# Side-chain replacements in a minibinder against a Nocardia WhiB regulator

The starting design was a 94-residue minibinder, modelled with its four strands lying against a WhiB family transcriptional regulator from Nocardia. All structures were predicted, and every statement about binding was computed from their interfaces rather than measured.

Target, possibly one domain of the protein: MNRRQFLAAVLCRPNMAAYFPAEPIGPDRDQAAAEPLNQCRDRCPVRAECARDALRRGVTHGLVAGMDLGPGPEPLPGALEVLRRIATV

Starting design: MSEIEKLKEKVEKQLKEAIKENSDVDEEEFLKSNVKISIYEYKGKKYVVAVLPSEDLEFVINILKYIKKKFKVKANIEIDEENGSIVLTLWIFP

Folding the sequences together gives this model.
């Protein structure tokens, strides 16, 4: 898949800021993250490619491929392992 | 007021000044409407997280330069090439 095809298929682009909630882990963050995470999990046609792209670029925070990496600067424990599994689908 | 809450207040003040110095927008309205600032604790350390969306890369770079002069900072800039959207994330430490 070339980069233009990938970017055109990604569903989060119109509202990218929603994928970077600043709230700490807890109910306010869960509420902010619910729709973005569900979009990646249920509707995104390029979820695995998004996970691979994020891993290549060293992304360590935000909502990625249906996974919450946390507020940063380091990913939550175990989050990268889950992201790697998503990336191999 | 705790030390981290004082830092958060100082960060808010300095972000307003940075926005004012580097744009024509109303810095009060921009901060309230667009920028999220929270206190986070991880591995026993507290820090401030600020998330600033924009469509102007020069503005984002100038905000980052301004804030780096004032605070101990890590930063990330995420760019959507197709829509021209940018998200600046700042991790600011005591």
């Amino acid at each position: 898949m070339n980069r233009r095809q990938f970017l055109a298929a990604v569903l989060c682009r119109p509202n990218m800021a929603a994928y970077f909630p600043a709230e700490p882990i807890g109910p306010d963050r869960d509420q902010a993250a619910a729709e973005p995470l569900n979009q990646c999990r249920d509707r995104c046609p390029v979820r695995a490619e998004c996970a691979r792209d994020a891993l290549r670029r060293g992304v360590t925070h935000g909502l990625v491929a249906g996974m919450d990496l946390g507020p940063g600067p380091e990913p939550l424990p175990g989050a990268l392992e889950v992201l790697r599994r998503i990336a191999t689908v | 007021m705790s030390e981290i809450e004082k830092l958060k207040e100082k960060v808010e003040k300095q972000l307003k000044e940075a926005i004012k110095e580097n744009s024509d927008v109303d810095e009060e309205e921009f901060l309230k409407s667009n920028v999220k600032i929270s206190i986070y604790e991880y591995k026993g350390k507290k820090y401030v997280v600020a998330v600033l969306p924009s469509e102007d890369l020069e503005f984002v770079i100038n905000i980052l330069k301004y804030i780096k002069k004032k605070f101990k900072v890590k930063a990330n800039i995420e760019i959507d090439e197709e829509n021209g959207s940018i998200v600046l994330t700042l991790w600011i430490f005591p």

Binder Y47 and W91 gripped the target loop P71–P73, while binder N76, T89 and W91 gathered around target H61. Binder V51, P53 and V87 covered target M16, A17, F20 and A22. The binder's acidic E78, D80 and E81 paired with target R57, R13 and R3, respectively.

## 1. T89->Y

T89->Y gave a far poorer predicted binder. On strand 4, threonine had rested against target H61 and hydrogen-bonded to it. The candidate could not be placed reliably, perhaps because the ring was too large for this site.

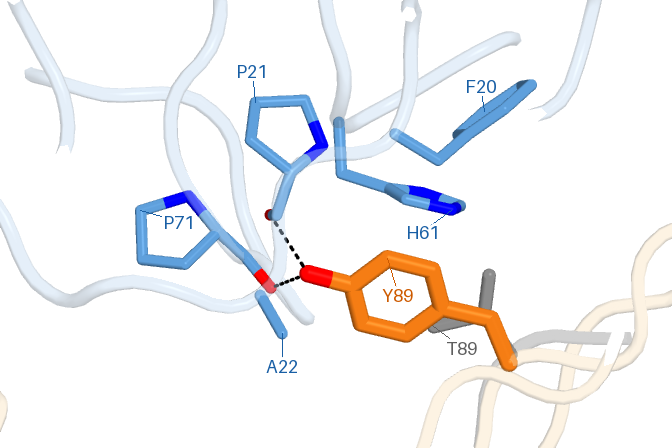
T89->Y near target F20, H61 and P71, with the old side chain gray, the new one orange and target residues blue. Dashes in these pictures mark polar contacts in a single prediction; the text follows the consensus of the predictions, so the two can differ.

## 2. E82->I/S85->G

Predicted binding improved with E82->I/S85->G, which became the parent sequence. The loop glutamate had only grazed target L7, whereas isoleucine packed against it, a suitable pairing of hydrophobic side chains. Glycine on strand 4, like serine, scarcely reached target M16. The new packing offered a plausible explanation, but neither replacement was tested alone.

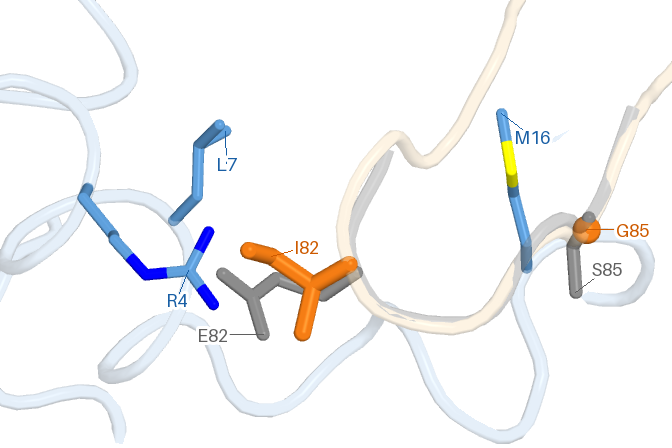
E82->I/S85->G beside target R4, L7 and M16.

## 3. K32->R

K32->R left predicted binding essentially unchanged and was not kept. Neither side chain made lasting contact with the target from the binder's second helix.

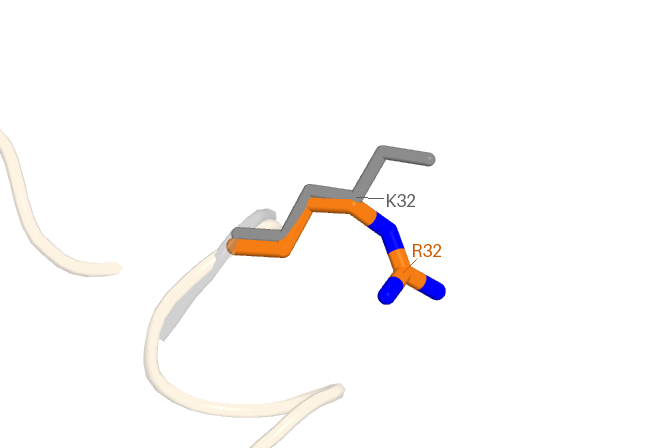
K32->R, with no target residue near enough to draw.

## 4. E81->Y/V87->W

The E81->Y/V87->W candidate was predicted to bind far worse. In the parent sequence, loop residue E81 only brushed target R3 and L7, but V87 on strand 4 nestled against target M16, A17 and F20. No dependable arrangement emerged afterwards. Tryptophan may have crowded that patch, although the tyrosine could also have contributed.

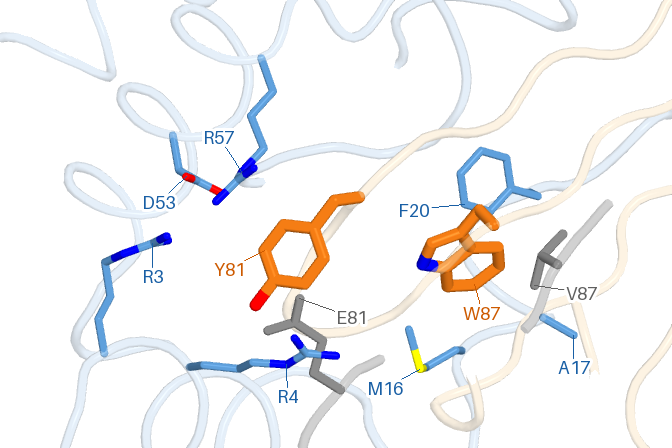
E81->Y/V87->W with target R3, M16, A17 and F20.

## 5. Y40->F/D80->E

Y40->F/D80->E was much less likely to bind, by the model. Binder Y40 on strand 1 had lain against target P24, I25 and P71, and binder D80 on strand 3 against target R13. The candidate's placement was uncertain, so the contacts could not distinguish the effect of the missing hydroxyl from that of the longer acid.

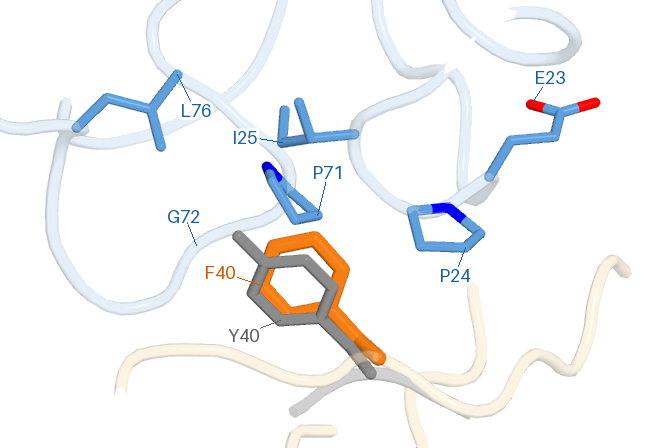
Y40->F laid onto the parent's pose, near target P24, I25 and P71.

## 6. K36->R/E81->M

With K36->R/E81->M, predicted binding stayed about level, and the parent sequence was retained. Lysine on strand 1 had skimmed target P21 and A22, while arginine hydrogen-bonded to the backbone of target A17 and F20. Methionine gave up the glutamate's marginal contacts with target R3 and L7. Added hydrogen bonds thus brought no net benefit in this pairing.

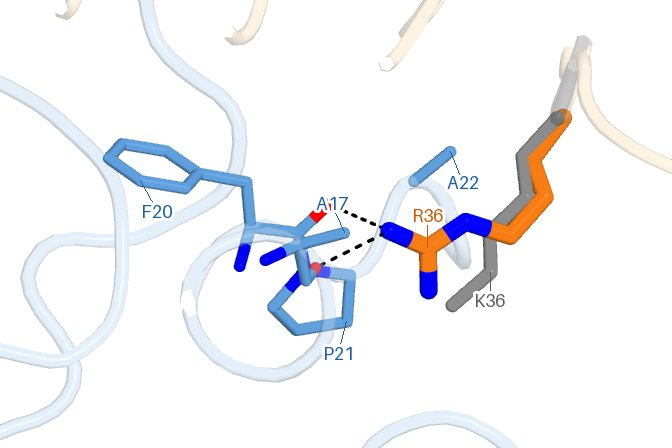
K36->R beside target A17, F20, P21 and A22.

## 7. D80->E/G85->A

D80->E/G85->A was expected to be a weaker binder. The lengthened acid left target R13 for the fringe of target G58 and V59, while alanine pressed against target M16. The binder shifted, gaining contacts through K36 and Y42 but losing others with target A22 and P24. Both candidates containing E80 had fared poorly, suggesting, without isolating, a preference for aspartate.

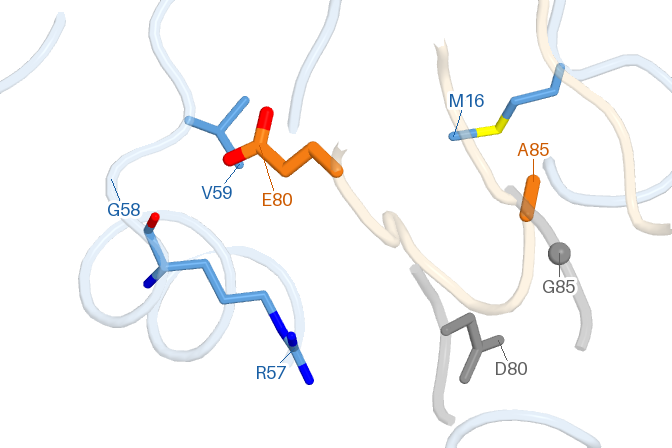
D80->E/G85->A near target M16, G58 and V59, with the old binder laid onto the new pose.

## 8. V49->I/E78->K

V49->I/E78->K was predicted to bind about as well as the parent sequence and was set aside. Isoleucine on strand 2 made fuller contact with target P71. On strand 3, lysine forfeited the salt bridge to target R57 but still lay against target M16 and F20. Packing may have mattered more than charge there, unless the replacements offset each other.

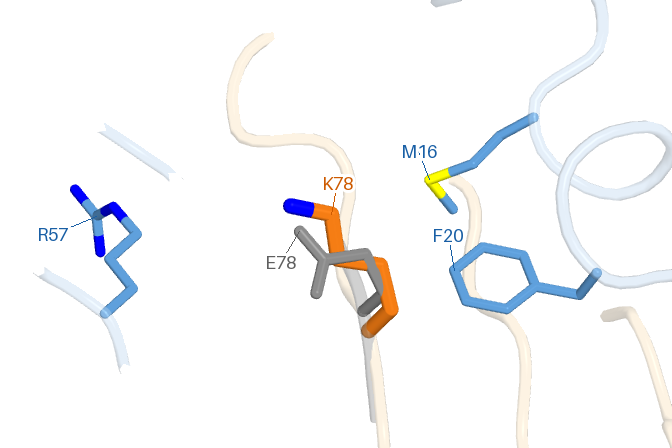
E78->K with target M16, F20 and R57.

## 9. N83->R

N83->R produced a better predicted binder and was carried forward. The loop asparagine had hardly reached target R13 and P14. Arginine lay along both and hydrogen-bonded to the backbone of target L7 and A8, its length probably bringing its donor groups within reach of these helical carbonyls. Binder E78 also gained a salt bridge to target R13, and binder K36 a hydrogen bond to the target A17 backbone.

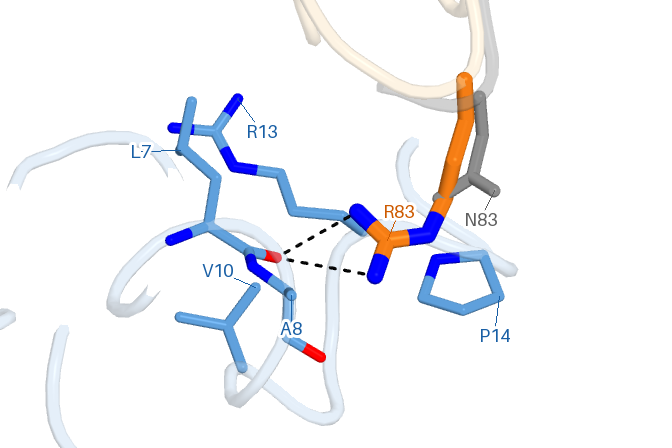
N83->R among target L7, A8, R13 and P14.

## 10. F93->Y

Predicted binding was sharply reduced by F93->Y. Either ring, near the binder's C-terminus, made only glancing contact with target P73, so local contacts did not explain the result. Elsewhere, binder K36, Y42 and Y47 lost interactions with target A17, P77 and G72, respectively.

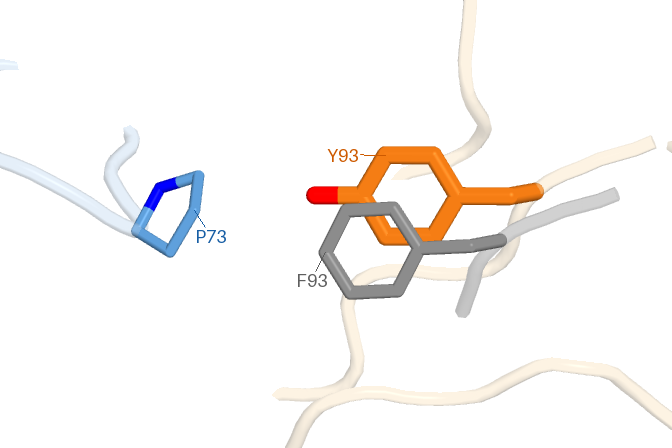
F93->Y beside target P73.

## 11. P53->L/N76->D

The P53->L/N76->D candidate was predicted to bind worse. Position 53 on strand 2 still met target A17, and position 76 on strand 3 still met target H61, but binder K36 lost its hydrogen bond to target A17. Either the added bulk or the new charge could have been responsible.

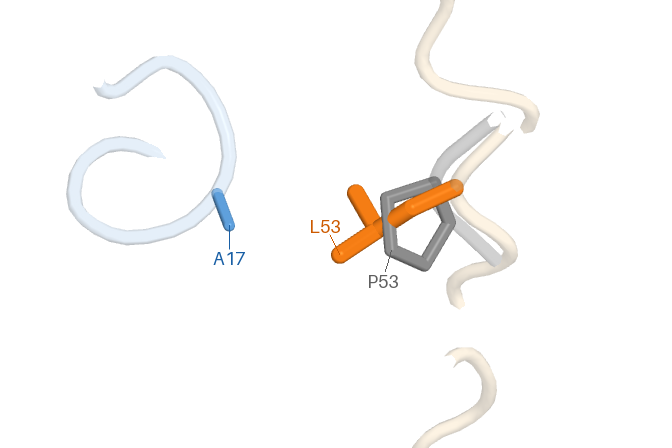
P53->L beside target A17.

## 12. R83->K

R83->K was expected to be a much weaker binder. Lysine settled against target C12, M16 and Y19, abandoning the backbone hydrogen bonds to target L7 and A8. Binder E78 and D80 also lost interactions with target R13. Positive charge alone appeared insufficient, pointing to a role for arginine's broad, multi-donor guanidinium group.

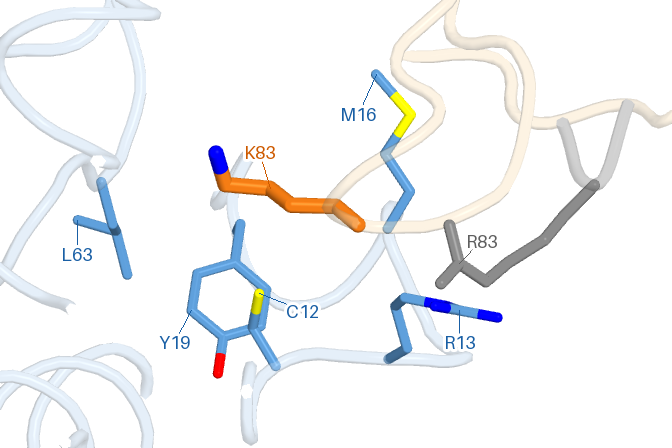
R83->K near target C12, M16 and Y19, with the old binder laid onto the new pose.

## 13. Y47->F

Y47->F greatly reduced predicted binding. Without its hydroxyl, this strand 2 residue lost the hydrogen bond to the target G72 backbone and sat only loosely against target G72 and P73. The hydroxyl probably anchored the ring, and new contacts at binder I82 did not compensate.

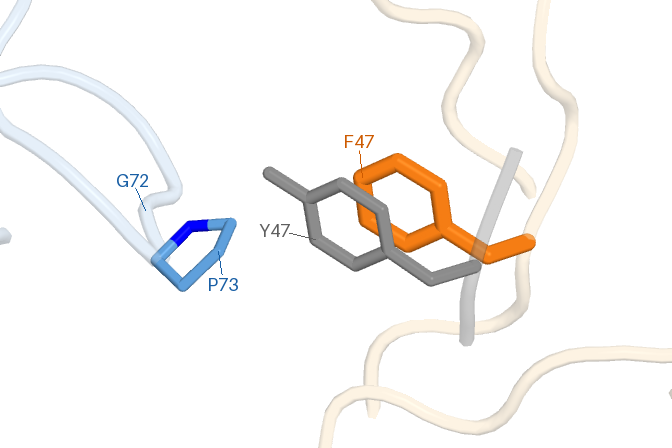
Y47->F beside target G72 and P73.

## 14. Y40->S

Y40->S was predicted to bind better and became the parent sequence. Serine surrendered the ring's packing against target P24, I25 and P71 for faint contacts. Binder V49 gained packing against target A22, while binder S38 and Y42 lost interactions. These changes did not readily explain the gain, though a smaller residue may have let the sheet settle more comfortably.

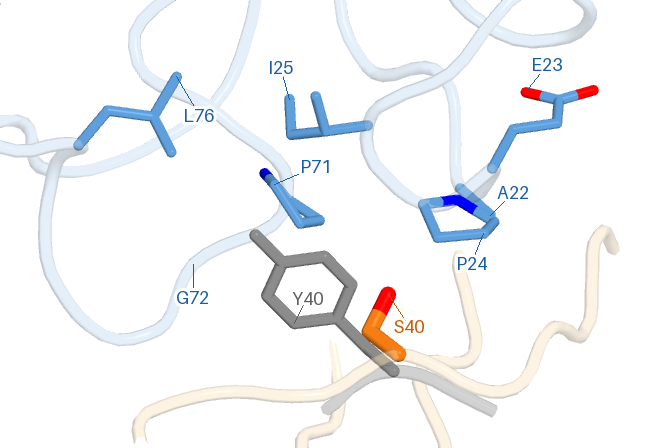
Y40->S near target A22, P24, I25 and P71.

## 15. Y47->R

By the model, Y47->R was far less likely to bind. Arginine preserved the hydrogen bond to target G72 but not the packing against target G72 and P73, and binder E78 lost its salt bridge to target R13. Together with the phenylalanine result, this implied that the site needed both a ring and a donor.

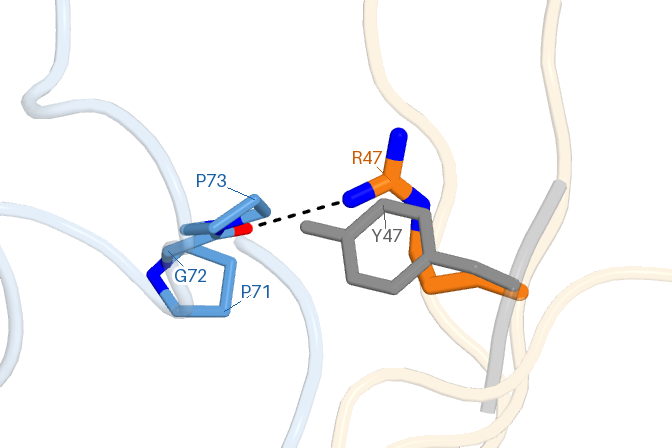
Y47->R beside target P71, G72 and P73.

## 16. T89->E

T89->E yielded a much poorer predicted binder. Glutamate kept both the hydrogen bond and the packing with target H61, but the binder moved, its K36 exchanging backbone bonds to target A17 and F20 for a salt bridge to target E23. Like tyrosine, glutamate was plausibly too long for this position.

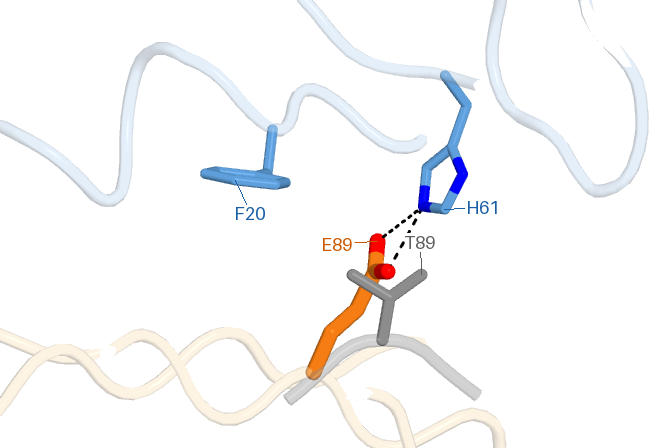
T89->E near target F20 and H61.

## The resulting design and the target's preferences

The best design was candidate 14, carrying Y40->S/E82->I/N83->R/S85->G. It was predicted to bind far better than the starting design, through a confidently modelled interface.

Final sequence: MSEIEKLKEKVEKQLKEAIKENSDVDEEEFLKSNVKISISEYKGKKYVVAVLPSEDLEFVINILKYIKKKFKVKANIEIDEIRGGIVLTLWIFP

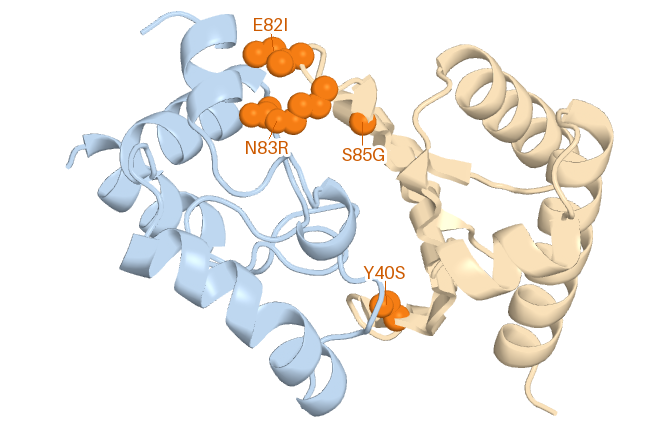
The final complex, with the target pale blue, the binder pale orange and side chains differing from the start as orange spheres.

The predictions favored a sheet that held the target's P71–P73 loop through binder Y47 and W91, and target H61 through binder N76, T89 and W91, although W91 was never varied. Position 47 called for tyrosine's ring and hydroxyl together, position 89 for compact threonine, and position 40 did better with small serine. Binder V87 and E78 covered target M16 and F20, and the short acid D80 lay against target R13. In the binder loop, the predictions favored arginine at 83 to reach the target backbone, and hydrophobic isoleucine at 82 together with glycine at 85.

They disfavored long or bulky residues at binder position 89, arginine at 47, and the seemingly conservative Y47->F, R83->K and F93->Y. Tryptophan at 87, glutamate at 80, leucine at 53 and aspartate at 76 also warranted caution, though each was tested only alongside another replacement.